# Side-chain changes in a minibinder against a bacterial four helix bundle protein

The target was a four helix bundle protein from bacteria.

Target sequence: MQKSSFEDLQVLQLAEKLADMIWDIVISWSYFEKDTLGKQIIHSVDSIGANIAEGAGRHNYQNNQRFVKIARGSLHETKYWLKRAYSHKLMTNEQLNRLEPIINDLSPKLNAYLNYLDKAAKTQRKNDH

Starting binder sequence: MEKPANALQRFVENEPNEEIRSFARRSLERLREIASSGEGPFDPHQARRFAIIIFALRIFARRQ

Backbone model:
Amino acid sequence: MQKSSFEDLQVLQLAEKLADMIWDIVISWSYFEKDTLGKQIIHSVDSIGANIAEGAGRHNYQNNQRFVKIARGSLHETKYWLKRAYSHKLMTNEQLNRLEPIINDLSPKLNAYLNYLDKAAKTQRKNDH
Amino acid sequence: MEKPANALQRFVENEPNEEIRSFARRSLERLREIASSGEGPFDPHQARRFAIIIFALRIFARRQ
Repeated sequence: MQKSSFEDLQVLQLAEKLADMIWDIVISWSYFEKDTLGKQIIHSVDSIGANIAEGAGRHNYQNNQRFVKIARGSLHETKYWLKRAYSHKLMTNEQLNRLEPIINDLSPKLNAYLNYLDKAAKTQRKNDH
Repeated sequence: MEKPANALQRFVENEPNEEIRSFARRSLERLREIASSGEGPFDPHQARRFAIIIFALRIFARRQ
């Protein structure tokens, strides 16, 4: 049986796992905290997977790459909001320690996927000529 | 409109690619967990997440 590795599937799985873990943290917050900081962090973390999926639906590697760059930006934004949540005492050290392995796996895999897309986009442009 | 759980179950039952099937299975488990907590898929944010997951699964399956 032939194995197939999908870099976009792998990064999407990690993005959705991160989103699930952050959702479970945020739903326990007060209404005010959910409606302010919670809204921001949920939007940014959900945007990671949404943009990976949008890129995967593109036939053009350059267009795929553009969406995955937006996903990477959303990961950086999510990390910013997590720091803010921690400074406001809305995150425990235990919660951050559980998120950290997922982020540390996702970030380099996302960059590796972007490097692949960059190379594939350059090859696709040469072949179109 | 097809319910997200039905779409995910179909992937779990019919998808030959292990990586795609595993993602669908985990997504279905998570959907059921959220539904049982009262924070279920009728919440607009969660409903959109599962719609995006199913959209991506259909793309991944077509590439096989």

All structures and binding outcomes here are computed predictions, not measurements.

Trial 1. Alanine 61 in the binder's third helix, which had no stable contact with the target, was changed to valine. Predicted affinity decreased sharply relative to the starting design, which remained the incumbent. The variant could not be placed reliably on the target. Interface contacts did not explain this, although a branched side chain may have crowded the binder's own fold.

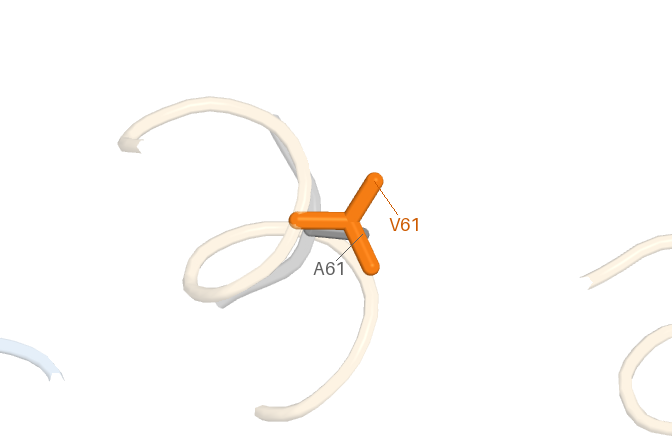
Binder alanine 61 to valine, with the old side chain in gray and the new one in orange; target residues, blue in other close-ups, are too distant to appear. These views use one predicted model apiece and draw its polar contacts as dashes; some don't hold up in repeat predictions, and the text doesn't count them.

Trial 2. Phenylalanine 23 was changed to methionine, histidine 45 to methionine and isoleucine 53 to tyrosine. From the second helix, Phe23 had covered target Leu9, Leu12, Gln13 and Glu16. In the third, His45 had grazed target Trp23 and Ile53 had rested against target Glu16. The variant was a far poorer predicted binder, with no dependable bound position. Losing the ring over the leucines or adding bulk beside Glu16 could have been responsible, but the changes were not separated.

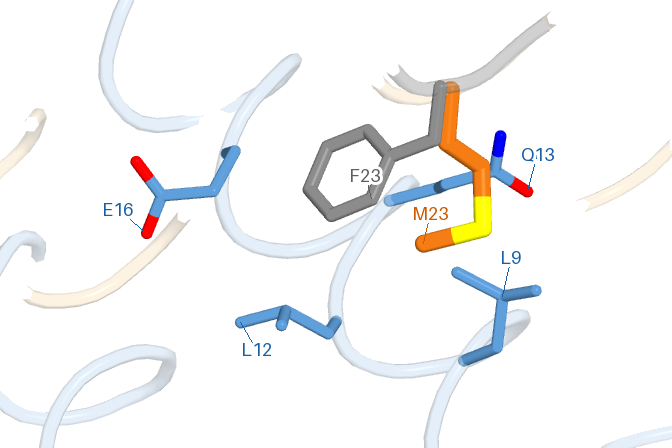
Binder phenylalanine 23 to methionine, overlaid on the incumbent's pose, with target Leu9, Leu12, Gln13 and Glu16.

Trial 3. Glutamine 46, a third-helix residue lying against target Trp23, was changed to aspartate. The predicted effect was strongly negative, and the binding geometry became uncertain. Aspartate is shorter than glutamine and carries a negative charge, so it probably made a poor partner for a tryptophan close to target Asp20 and Asp24.

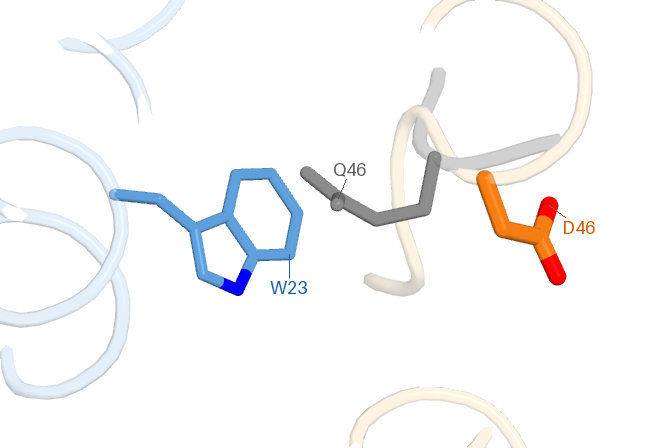
Binder glutamine 46 to aspartate, with target Trp23.

Trial 4. Isoleucine 59 in the third helix, which sat against target Ala56 and Gly57, was changed to tyrosine. By the model, this variant was much less likely to bind, and no trustworthy complex emerged. Alanine and glycine let a neighboring helix approach closely, and a large aromatic ring may have prevented that approach.

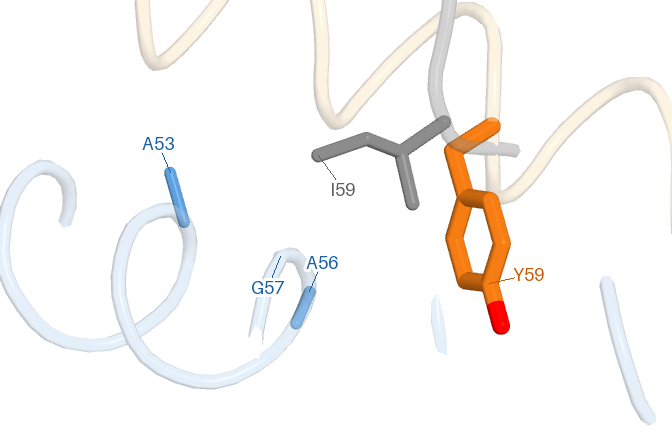
Binder isoleucine 59 to tyrosine, with target Ala53, Ala56 and Gly57.

Trial 5. Glutamate 19 in the second helix was changed to phenylalanine. The glutamate had only brushed target Ser5, Phe6, Leu9 and Gln13. Predicted affinity decreased steeply, and the binder's placement was unresolved. Such light contacts offered little explanation, though a rigid ring may have lacked room where a flexible side chain could turn toward solvent.

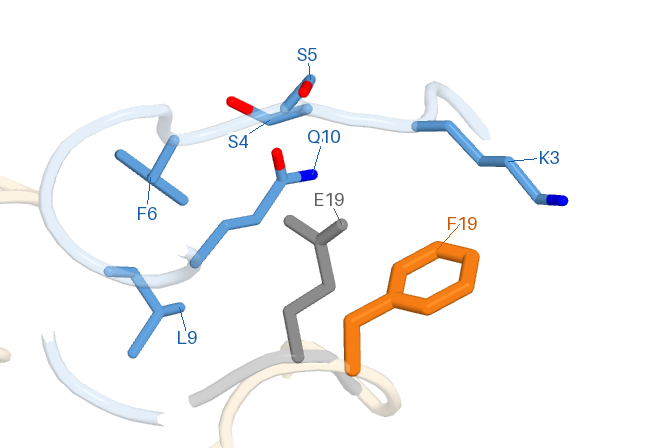
Binder glutamate 19 to phenylalanine, overlaid on the incumbent's pose, with nearby target residues including Ser5, Phe6 and Leu9.

Trial 6. Asparagine 17 was changed to phenylalanine, isoleucine 52 to glutamate and phenylalanine 60 to tyrosine. Asn17, in a loop, had marginal contact with target Phe6. In the third helix, Ile52 had met target Ala50, and Phe60 had lain across target Asp8, Leu9 and Leu12. The combined predicted effect was strongly negative, leaving no credible binding mode. Burying a charge against alanine or a hydroxyl against leucines could be costly, but neither was tested alone.

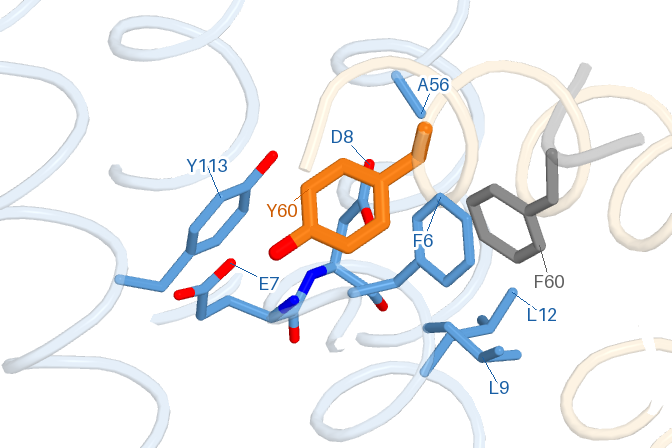
Binder phenylalanine 60 to tyrosine, overlaid on the incumbent's pose, with nearby target residues including Asp8, Leu9 and Leu12.

Trial 7. Phenylalanine 23 was changed to methionine, phenylalanine 55 to isoleucine and arginine 63 to tyrosine. Phe23 had covered the target patch around Leu9 and Leu12. In the third helix, Phe55 had touched target Ala53, while Arg63 had touched target Phe6 and formed a salt bridge with target Asp8. The result was a much poorer predicted binder whose position remained undetermined. Two aromatic contacts and a charge pair were altered together, and any of them might have mattered.

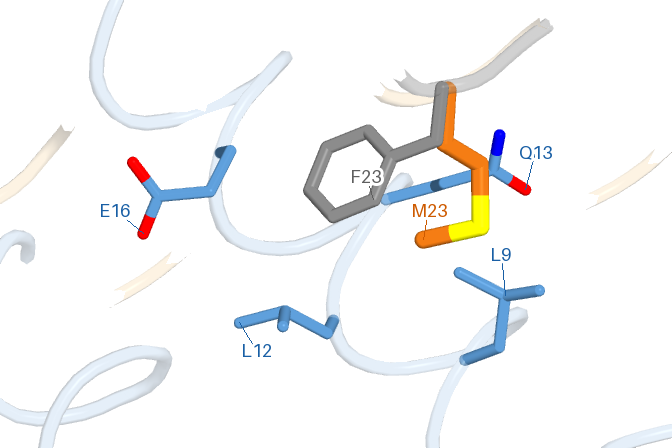
Binder phenylalanine 23 to methionine, superimposed on the incumbent's pose, with target Leu9, Leu12, Gln13 and Glu16.

Trial 8. Asparagine 17 was changed to leucine, phenylalanine 60 to tryptophan and arginine 63 to proline. Asn17 had skimmed target Phe6, Phe60 had contacted target Asp8, Leu9 and Leu12, and Arg63 had reached target Phe6 and Asp8. Predicted affinity decreased greatly, and the model found no convincing arrangement. Proline cannot form a salt bridge and tends to disrupt helices, while tryptophan may have been too large. Their separate effects were unknown.

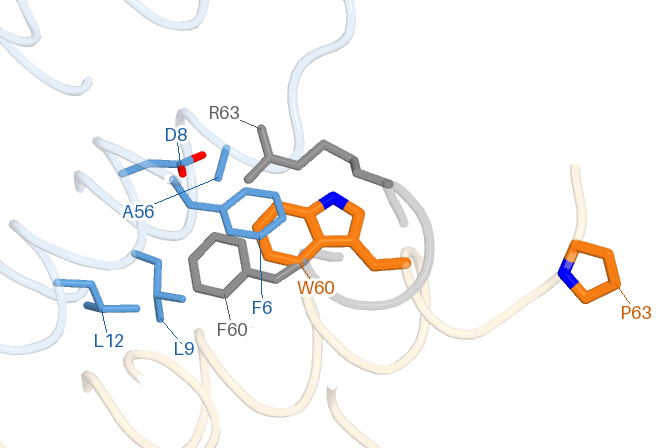
Binder phenylalanine 60 to tryptophan and arginine 63 to proline, overlaid on the incumbent's pose, with target Phe6, Asp8, Leu9, Leu12 and Ala56.

Trial 9. Isoleucine 53, in the third helix against target Glu16, was changed to lysine. The model rated the variant far less likely to bind and gave it no reliable pose. Although lysine can pair with glutamate, this position probably needed compact nonpolar packing, and binder Arg49 already supplied Glu16 with a positive partner.

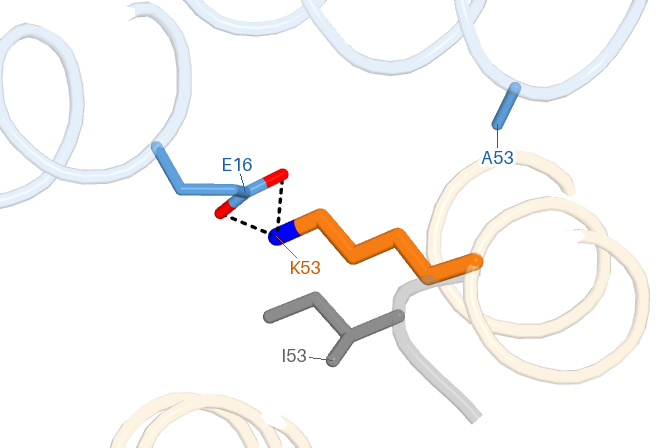
Binder isoleucine 53 to lysine, with target Glu16 and Ala53.

Trial 10. Aspartate 43, in the loop before the third helix and touching target Trp23, was changed to glutamine. The predicted effect was positive, and this variant became the incumbent. Gln43 made no lasting contact with the target, so new packing at this position did not account for the gain. Removing a negative charge may have eased repulsion from the acidic surface around target Asp20 and Asp24.

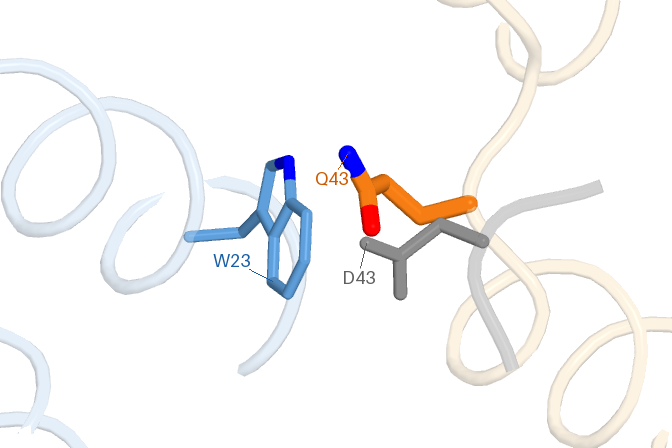
Binder aspartate 43 to glutamine, with target Trp23.

Trial 11. Phenylalanine 23 was changed to leucine, arginine 49 to histidine and arginine 63 to tyrosine. Phe23 had contacted target Leu9, Leu12, Gln13 and Glu16. Arg49, in the third helix, had formed salt bridges with target Glu16 and Asp20 and a hydrogen bond to the Glu16 backbone. Arg63 had paired with target Asp8 and hydrogen-bonded to the backbone of target Ala56. Against the new incumbent, predicted affinity decreased sharply, and no dependable complex was obtained. Losing both arginines from an acidic interface was a plausible cause, though the smaller residue at 23 may have contributed.

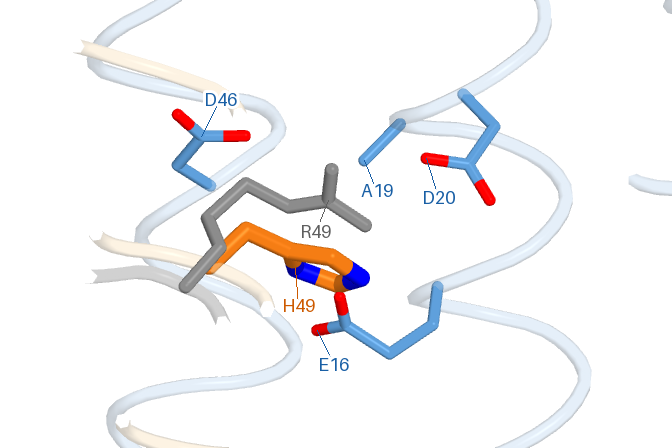
Binder arginine 49 to histidine, overlaid on the incumbent's pose, with target Glu16, Ala19, Asp20 and Asp46.

Trial 12. Isoleucine 52, which met target Ala50, was changed to threonine. Predicted affinity was essentially unchanged, and the incumbent was retained. Thr52 kept the Ala50 contact. Like isoleucine, threonine branches at its first side-chain carbon, and that shared shape may have sufficed despite the added polarity.

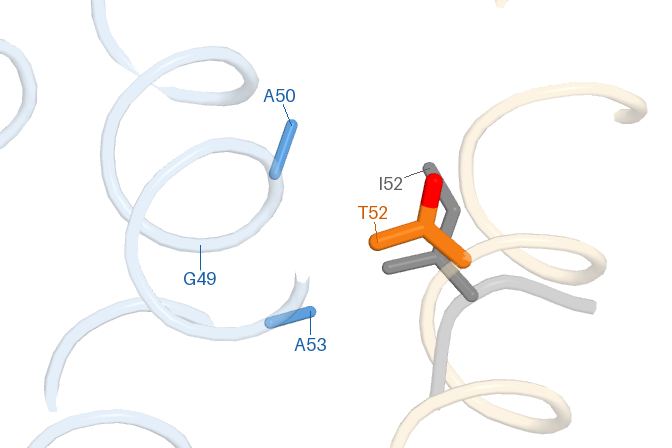
Binder isoleucine 52 to threonine, with target Gly49, Ala50 and Ala53.

Trial 13. Isoleucine 20 was changed to leucine, phenylalanine 23 to tyrosine and glutamine 46 to histidine. Ile20, in the second helix, had touched target Phe6, Phe23 had spanned target Leu9, Leu12, Gln13 and Glu16, and Gln46 had met target Trp23. This was a far poorer predicted binder. Leu20 contacted target Leu9 instead of Phe6, Tyr23 kept all but the Glu16 contact, and His46 stayed against Trp23. Binder Gln64 also lost target Phe6. Reduced coverage of Phe6 or a poorly accommodated hydroxyl may have contributed, but the contacts did not clearly explain so large a drop.

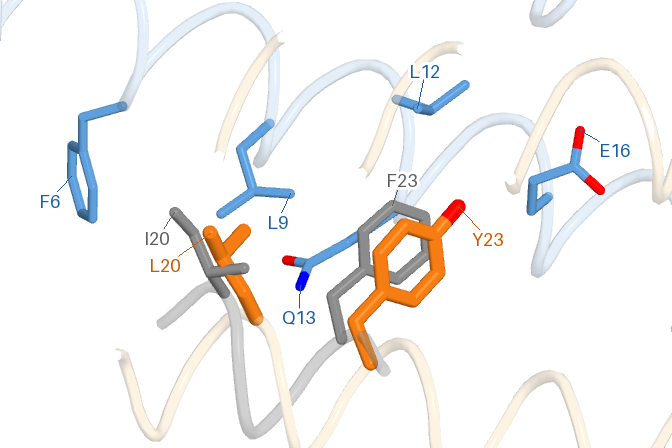
Binder phenylalanine 23 to tyrosine and isoleucine 20 to leucine, with target Phe6, Leu9, Leu12, Gln13 and Glu16.

Trial 14. Arginine 25 was changed to glutamine, glutamine 43 to proline and isoleucine 59 to valine. Neither Arg25, in the second helix, nor Gln43 had held a contact with the target, while Ile59 had rested on target Ala56 and Gly57. By the model, the variant was more likely to bind, and all three changes passed into the new incumbent. Pro43 lay against target Trp23, Val59 kept both contacts, and Gln25 made none. Binder Gln64 lost target Phe6. Proline may have stiffened the loop while offering tryptophan a nonpolar ring, and valine may have suited the close helix approach, but no change could be credited individually.

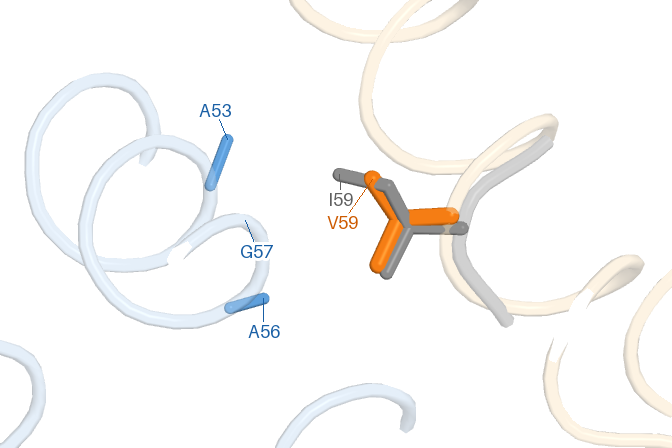
Binder isoleucine 59 to valine, with target Ala53, Ala56 and Gly57.

Trial 15. Valine 12 in the first helix, which had no persistent target contact, was changed to alanine. The predicted effect was neutral, so the incumbent stood. Ala12 likewise stayed clear of the target, suggesting that the extra bulk of valine mattered little to the interface.

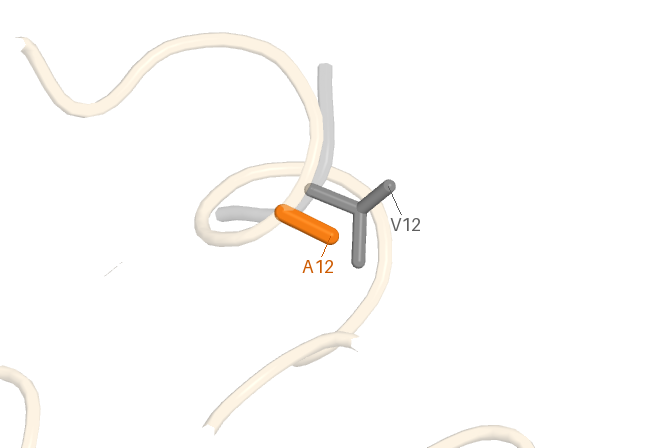
Binder valine 12 to alanine, with no target residue near enough to show.

Trial 16. Isoleucine 54, a third-helix residue without a regular target contact, was changed to valine. Predicted affinity decreased, and the change was dropped. Val54 also made no contact, but the binder's Pro43 lost target Trp23, its Ile34 and Phe42 met that residue instead, and its Pro41 reached target Lys34. The smaller side chain may have altered internal packing and shifted the loop.

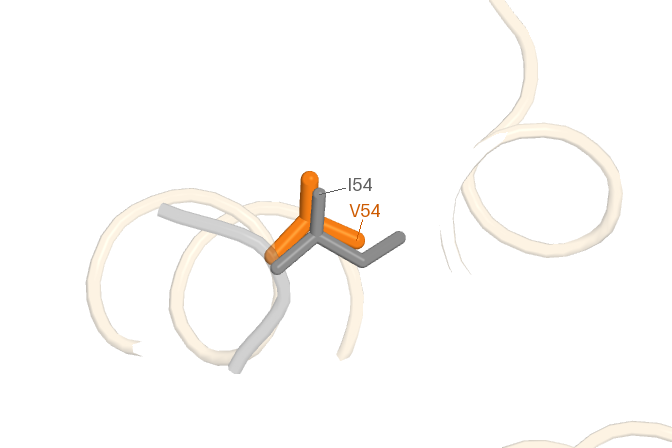
Binder isoleucine 54 to valine, with no target residue near enough to show.

Trial 17. Isoleucine 52, still against target Ala50, was changed to leucine. The variant was a poorer predicted binder and was not kept. Leu52 retained Ala50, and binder Phe23 and Ile34 gained contacts with target Glu16 and Trp23, respectively. However, binder Pro43 lost Trp23, and binder Arg49 lost its hydrogen bond to the Glu16 backbone and its packing against target Asp46. Leucine branches farther from the backbone than isoleucine or threonine and may have nudged the helix out of position.

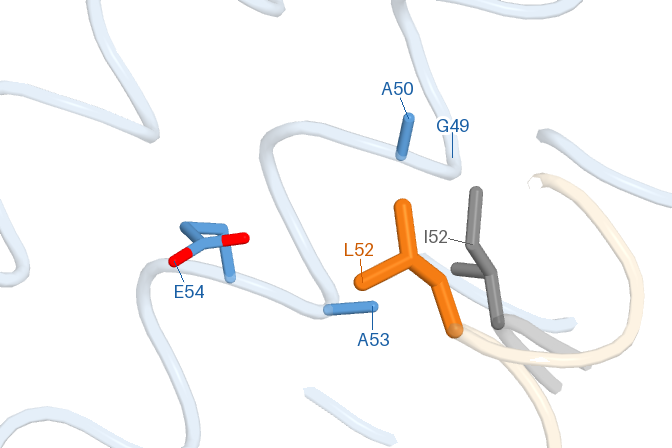
Binder isoleucine 52 to leucine, with target Gly49, Ala50, Ala53 and Glu54.

The best design overall came from trial 14. It differed from the start by arginine 25 to glutamine, aspartate 43 to proline and isoleucine 59 to valine, and was a far better predicted binder, with a confidently modelled interface.

Final binder sequence: MEKPANALQRFVENEPNEEIRSFAQRSLERLREIASSGEGPFPPHQARRFAIIIFALRVFARRQ

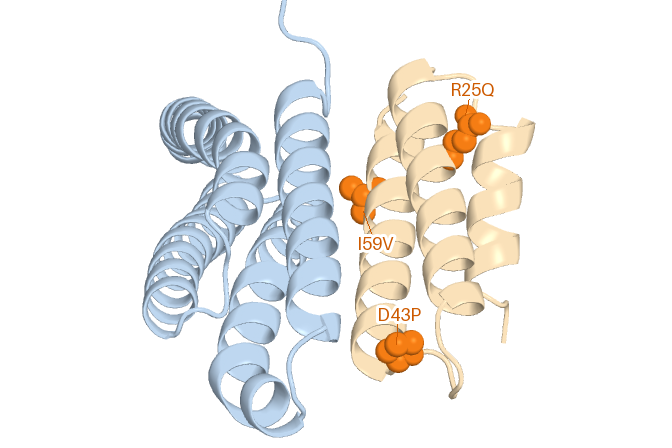
The final complex, with the target in pale blue, the binder in pale orange and side chains that differ from the start as orange spheres.

The predictions favored a binder combining close nonpolar packing with positive charges facing the target's acids. In the final design, binder Phe23 and Phe60 covered target Leu9 and Leu12. Binder Arg30 paired with target Asp20 and Asp24, Arg49 with target Glu16, Asp20 and Asp46, and Arg63 with target Asp8, while Arg26 hydrogen-bonded to target Gln13. Every variant replacing Phe23, Phe60, Arg49 or Arg63 fared much worse, although always with other changes present, and Arg26 and Arg30 were never varied.

Along the target's Ala50, Ala53, Ala56 and Gly57, the predictions favored isoleucine or threonine at binder position 52 and valine or isoleucine at 59, with binder Phe55 lying between them. They also favored isoleucine at 53 against target Glu16, and uncharged residues at 43 and 46 near target Trp23, where the best design had proline and glutamine. They argued against aspartate at 43 or 46, lysine at 53, leucine at 52, and aromatic bulk at 19 or 59. Binder Ile54 and Ala61 were also best left in place, although neither held a contact with the target.